The target was a bacterial plasmid stabilization protein.

Target sequence: MKVRLEMTRPALKDLARLDRITRERVVAALERLTQHPETVDLKKLEGTTDIWRYRVGDWRVILRFDREKGILYVLHVKHRREAYRG

Starting minibinder: GEEEDENGVYLELTLPPINDDDPPWTITLEGDDPEDPDLAAEFEVIKEIVEIRLERLAELHKNNPEYARQYEQGLRERAEFERAYQEFLRKLQ

The predicted pose of the binder on its target:
């Protein structure tokens, strides 16, 4: 199963805040997501039509899946602590 | 209209797959204001991604001639990125 990946500006901004080693880990995890989505810790967020969360260690990659186009948009990369309630 | 892109910043790169069966990545950067400091930071992230992937392709190509096409594509991708980055820098001046 193939899934095209698209980086958005907010995701690029989030990546810019990481150190290089962490950024490389997240990039490698995104490559795994496109190759073998069935093997990754991916969950659809409750209450949304197409938002998914991909757990990469202490990091959370927020994605939007466009089923018609077969594209996963990378919306954000957040540390698990930043994902707390408001 | 058709001239809106002259005032904004736009880049779309399709990164070649490392393996033939892998899907491509697309990186899109679009902004109305070239003086947005986030755009400069975002360009630097894209540069790093392009360079990391090109380093991987060079390593694979060194030991496996079958990766020559992907490596050549990676060089063109970097050239395309560099052209877009220089255009962005000119708009900052």
């Amino acid at each position: 199963m193939k899934v095209r990946l698209e980086m958005t500006r907010p995701a690029l901004k989030d990546l810019a805040r990481l150190d290089r080693i962490t950024r490389e880990r997240v990039v490698a995890a995104l490559e795994r997501l496109t190759q073998h989505p069935e093997t990754v810790d991916l969950k659809k967020l409750e209450g949304t039509t197409d938002i998914w969360r991909y757990r990469v260690g202490d990091w959370r990659v927020i994605l939007r899946f466009d089923r018609e186009k077969g594209i996963l948009y990378v919306l954000h990369v957040k540390h698990r602590r930043e994902a707390y309630r408001g | 209209g058709e001239e809106e892109d002259e005032n904004g910043v736009y880049l779309e790169l399709t990164l070649p797959p490392i393996n033939d069966d892998d899907p491509p990545w697309t990186i899109t950067l679009e902004g109305d204001d070239p003086e947005d400091p986030d755009l400069a930071a975002e360009f630097e992230v894209i540069k790093e991604i392009v360079e990391i992937r090109l380093e991987r392709l060079a390593e694979l190509h060194k030991n496996n001639p079958e990766y020559a096409r992907q490596y050549e594509q990676g060089l063109r991708e970097r050239a395309e990125f560099e052209r877009a980055y220089q255009e962005f820098l000119r708009k900052l001046q």

Nothing here was measured: the structures were predicted, and every verdict on binding was inferred from them.

## Round 1: Val45

The substitution V45L, in the binder's second helix, was predicted to destabilize the complex severely. Val45 had rested against the target's Leu15 and Ala16, but with leucine the binder could no longer be placed reliably. Perhaps that spot had no room for an extra carbon.

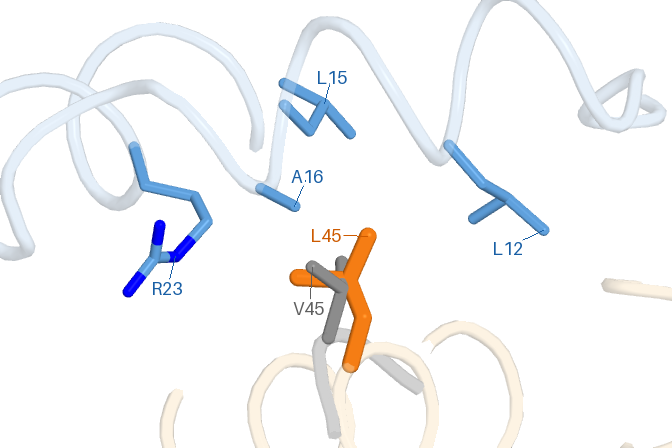
V45L beside Leu12, Leu15, Ala16 and Arg23, with the old side chain gray, the new one orange and target residues blue. Throughout, dashed lines are the polar contacts of just the one model drawn; a bond that most other predictions lack is treated as absent in the text.

## Round 2: Ala41

With A41F, in the same helix, the design was less likely to bind, by the model. Alanine had only grazed the target's Ala16, and phenylalanine left the binding position uncertain, possibly because its ring crowded the helices. The starting design remained the best design so far.

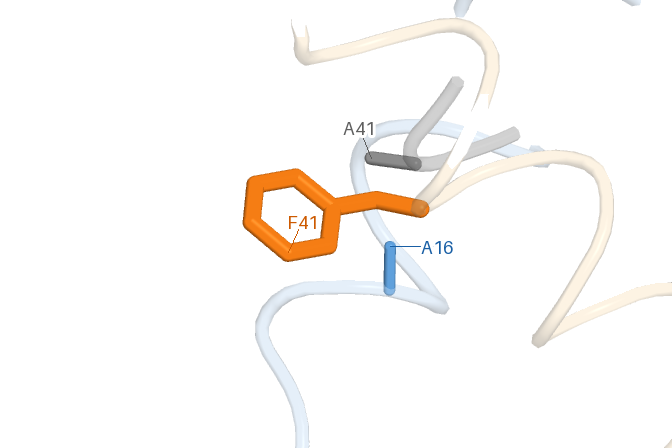
A41F near the target's Ala16.

## Round 3: Trp25 and Leu29

W25L and L29I, both on the binder's second strand, were together predicted to destabilize the complex greatly. Trp25 had covered the target's Leu5, Met7, Val27, Leu30 and Glu31, while Leu29 lay against target Arg9. No dependable arrangement emerged afterward. Losing the broad indole ring was a plausible cause, though the two substitutions could not be separated.

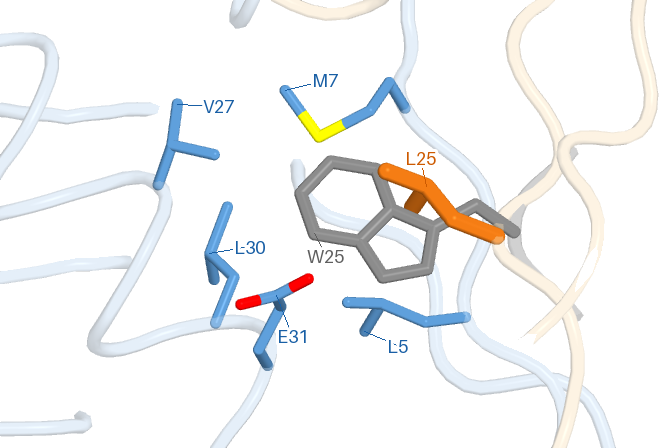
W25L among the target's Leu5, Met7, Val27, Leu30 and Glu31.

## Round 4: Leu29

L29D made binding far less likely, by the model. An acid might seem a natural partner for the target's Arg9, yet the binder found no convincing position. Arginine also has a hydrocarbon stem, which leucine may have suited better.

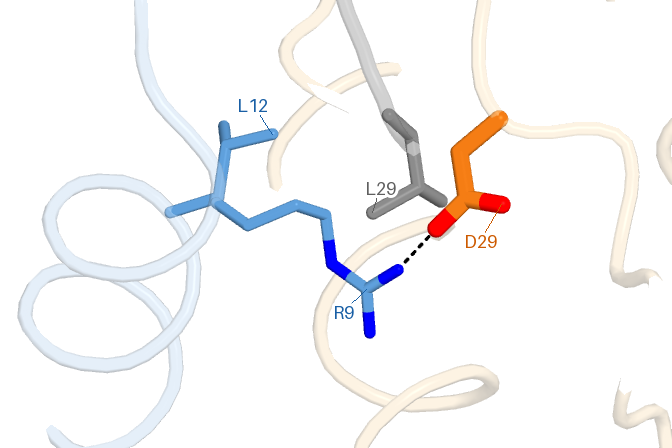
L29D near the target's Arg9 and Leu12.

## Round 5: Asn19

N19E, in a binder loop, was predicted to stabilize the complex and gave the best design so far. Asparagine had brushed the target's Gln35, whereas glutamate held no lasting contact. Elsewhere, binder Leu29 and Leu39 slipped off target Arg9. The contacts did not explain this gain.

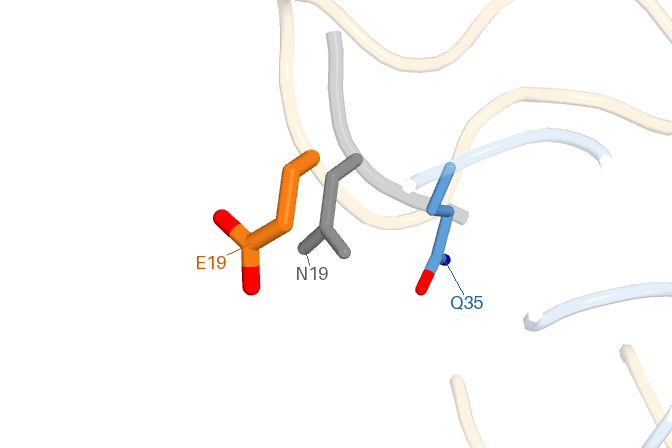
N19E near the target's Gln35.

## Round 6: Thr26

By the model, T26V made the design more likely to bind, and it was kept. In the preceding design, threonine had only skimmed the target's strand. Valine packed against target Arg4 and Glu6, and its backbone hydrogen-bonded to Leu5 and Met7, as threonine's had at the start. Valine favors strand geometry, so it may have steadied this pairing.

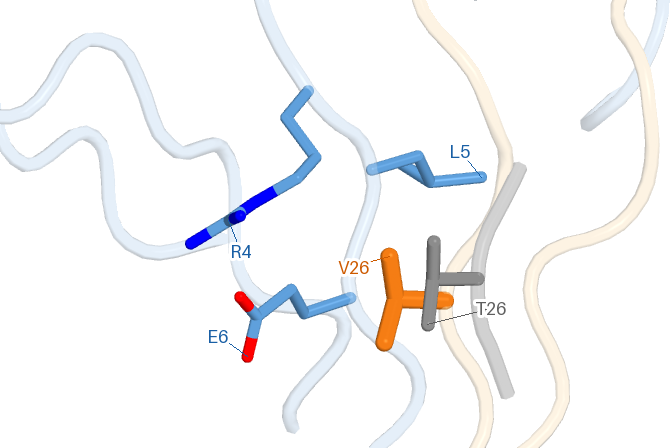
T26V alongside the target's Arg4, Leu5 and Glu6.

## Round 7: Leu39

Next came L39Q, in the second helix, which was predicted to destabilize the complex sharply and was dropped. Leucine had been back against the target's Arg9, while glutamine hardly met it. A nonpolar side chain may have supported both that arginine and the binder's own fold.

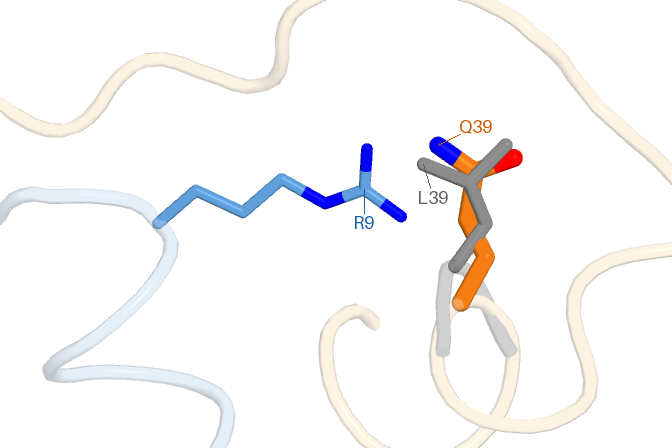
L39Q beside the target's Arg9.

## Round 8: Trp25

W25M left the design less likely to bind, by the model, so tryptophan stayed. Methionine still reached the target's Leu5, Leu30 and Glu31 but lost Met7, and a new salt bridge from binder Asp21 to target Lys2 did not compensate. A slim, flexible chain probably covered this patch less well than a wide ring.

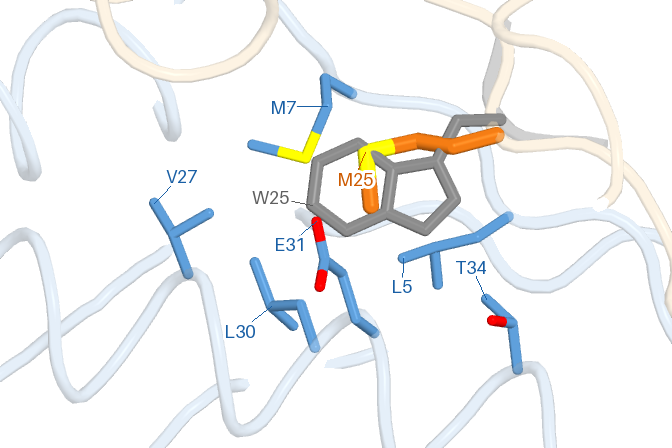
W25M among the target's Leu5, Met7, Val27, Leu30, Glu31 and Thr34.

## Round 9: Glu48

The helix substitution E48H was predicted to stabilize the complex and was carried forward. Glutamate had formed a salt bridge with the target's Arg23, but sat close to the like-charged Glu24. Histidine packed against and hydrogen-bonded to Arg20, Arg23 and Glu24. Being largely neutral, it likely relieved the repulsion while partnering both kinds of charge.

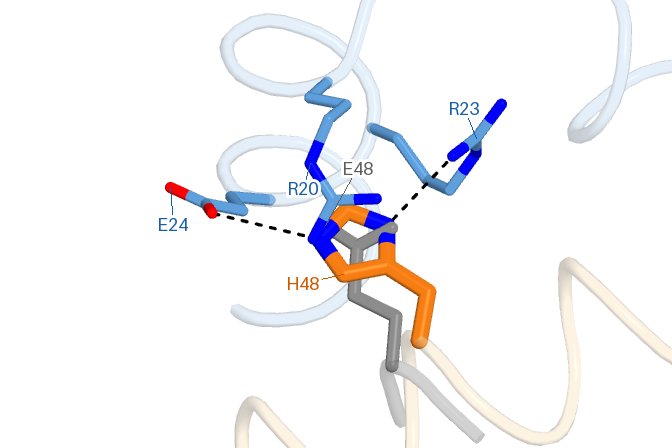
E48H facing the target's Arg20, Arg23 and Glu24.

## Round 10: Glu42

With E42K, also in the helix, binding became much less likely, by the model. Glutamate's salt bridge to the target's Arg9 gave way to two neighboring positive charges, although contact with Leu12 survived. Arg9 also lost its salt bridge to binder Asp36 and a backbone hydrogen bond with binder Glu30, suggesting that the charge reversal upset a whole network.

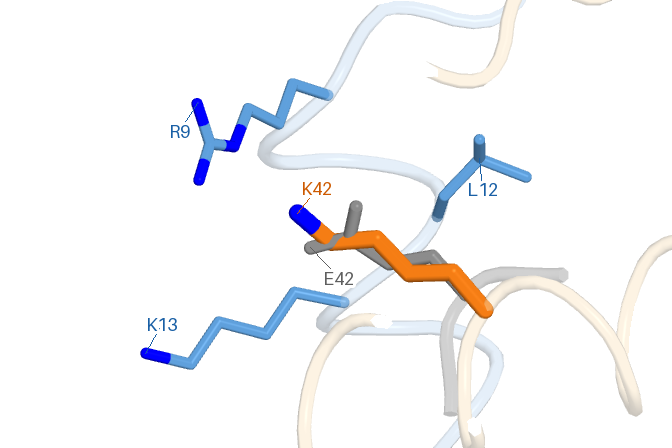
E42K near the target's Arg9, Leu12 and Lys13.

## Round 11: Glu42 again

E42D was predicted to destabilize the complex, though less than lysine had. Aspartate kept the charge and the contact with target Leu12, but paired with Lys13 instead of Arg9, which again lost binder Asp36. Reach apparently mattered as well as charge, and the longer glutamate stayed.

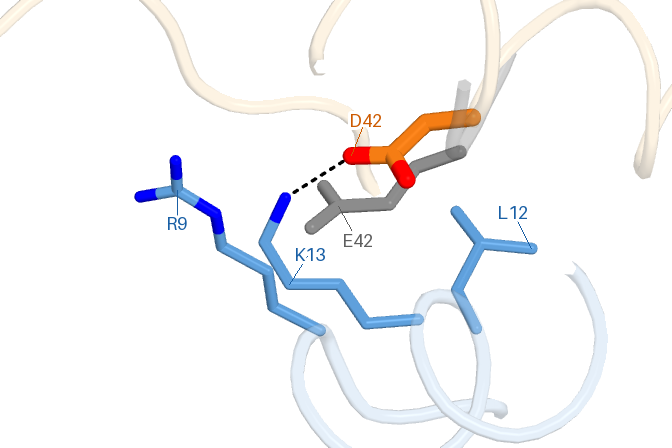
E42D near the target's Arg9, Leu12 and Lys13.

## Round 12: Ile52

Further along the helix, I52M made binding more likely, by the model, and joined the best design so far. Both residues lay against the target's Glu24 and Val27, while binder Trp25 regained a contact with target Met7 lost in round 9. Unbranched methionine may have fitted more comfortably, but its unchanged partners left the reason open.

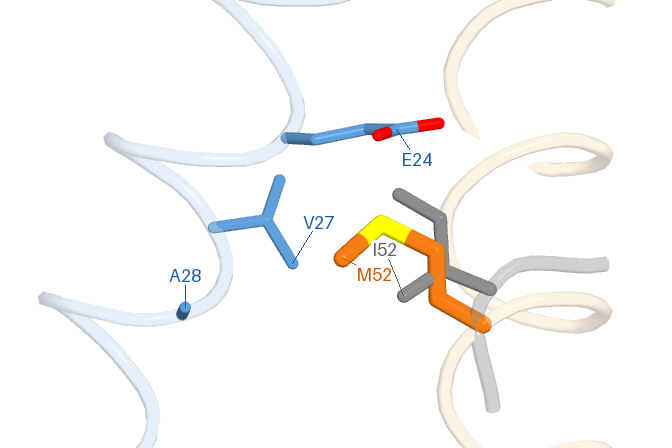
I52M beside the target's Glu24, Val27 and Ala28.

## Round 13: Arg53

A large destabilization of the complex was predicted for R53H, which was discarded. Arginine had reached from the helix to form a salt bridge with the target's Glu31. Histidine scarcely touched that acid, probably being too short and too rarely charged. Binder Leu29 and Leu39 also came away from target Arg9.

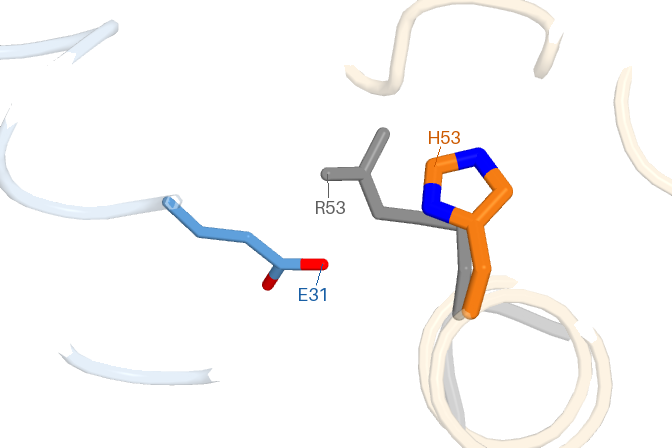
R53H opposite the target's Glu31.

## Round 14: Leu39 and His48

Together, L39T and H48W made the design far less likely to bind, by the model, and neither was kept. Threonine exchanged packing against the target's Arg9 for a hydrogen bond, and binder Asp36 lost its bridge to that arginine. Tryptophan lay against target Arg23, Glu24 and Val27 without histidine's hydrogen bonds. Either substitution, or both, could have been responsible.

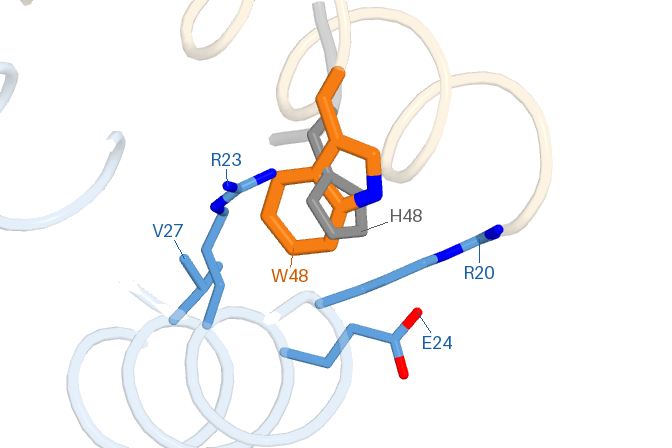
H48W facing the target's Arg20, Arg23, Glu24 and Val27.

## Round 15: Asp22 and Arg53

The pair D22G and R53K was predicted to stabilize the complex, and both went forward. In the loop, glycine gave up aspartate's hydrogen bond to the target's Gln35, while lysine preserved the salt bridge to Glu31. Contacts shifted elsewhere too: binder Ile18 met target Glu31 and binder Glu51 paired with target Arg20, though binder Trp25, Val26 and Ile49 lost some packing. Neither substitution could be credited alone.

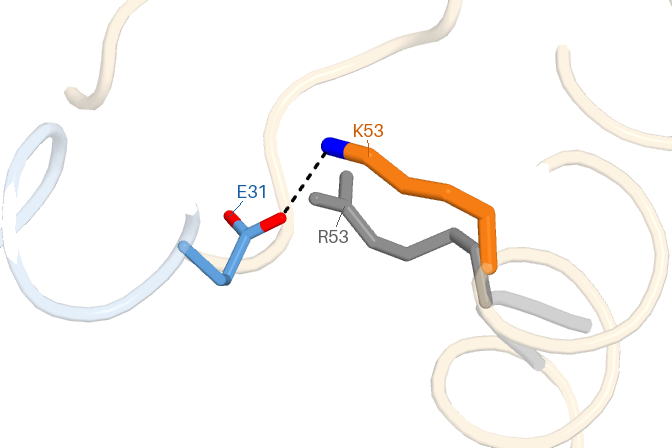
R53K opposite the target's Glu31.

## Round 16: Thr28

Back on the strand, T28V made binding less likely, by the model, and was set aside. Threonine had only brushed the target's Arg9, whereas valine packed against Glu6 and made a backbone hydrogen bond with Met7. However, binder Leu29 left target Arg9 and binder Glu51 lost target Arg20, which may have outweighed the local gains.

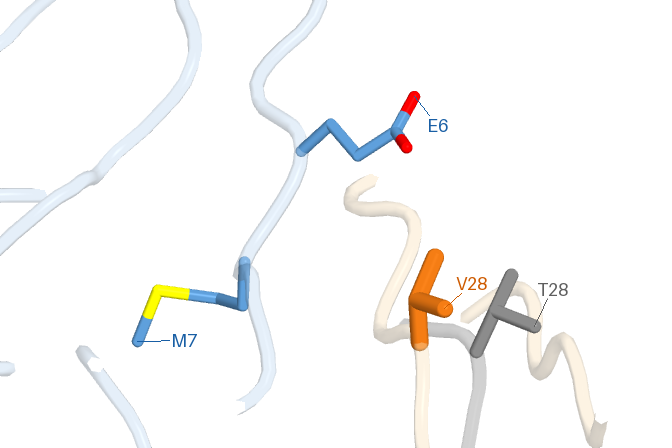
T28V alongside the target's Glu6 and Met7.

## Round 17: Gly31

G31A, on the same strand, was predicted to destabilize the complex, so glycine remained. Both residues made only glancing contact with the target's Arg9, and the contacts offered no explanation. The backbone may have needed glycine's flexibility.

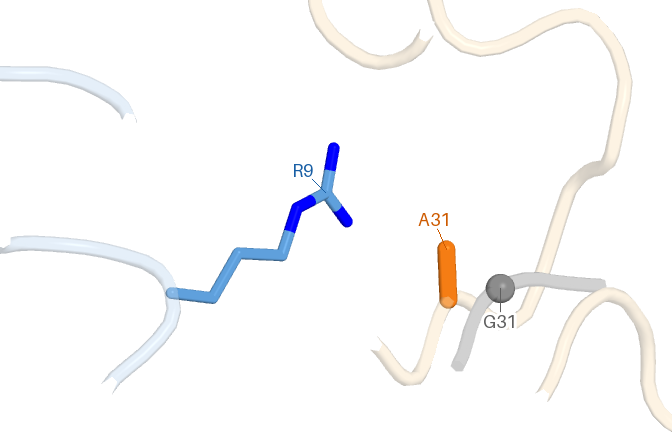
G31A near the target's Arg9.

## The resulting design

The best design overall carried N19E, D22G, T26V, E48H, I52M and R53K. By the model, it was far more likely to bind than the starting design, and its interface was predicted with confidence.

Final sequence: GEEEDENGVYLELTLPPIEDDGPPWVITLEGDDPEDPDLAAEFEVIKHIVEMKLERLAELHKNNPEYARQYEQGLRERAEFERAYQEFLRKLQ

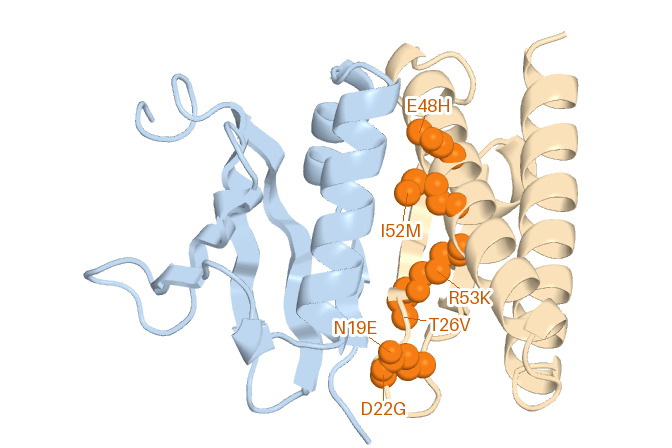
The final complex, with the target pale blue, the binder pale orange and side chains that differ from the start as orange spheres.

So what did this target want? Along the binder's strand, the predictions favored a broad aromatic, Trp25, over the target's Leu5, Val27 and Leu30, and a strand-forming Val26 paired with the backbone of target Leu5 and Met7. Around target Arg9, they favored the binder's nonpolar Leu29 and Leu39 together with two acids, Asp36 and the long Glu42.

Further along the binder's helix, they favored a compact Val45 against target Leu15 and Ala16, and a hydrogen-bonding His48 among the mixed charges of target Arg20, Arg23 and Glu24. They also favored a flexible, nonpolar Met52 over target Val27, and a long positive side chain at 53 for target Glu31.

The things to avoid in the binder, by these predictions, were added bulk at 31, 41 or 45, a smaller residue at 25, polar replacements at 29 or 39, valine at 28, a shortened or reversed charge at 42, and loss of the positive charge at 53.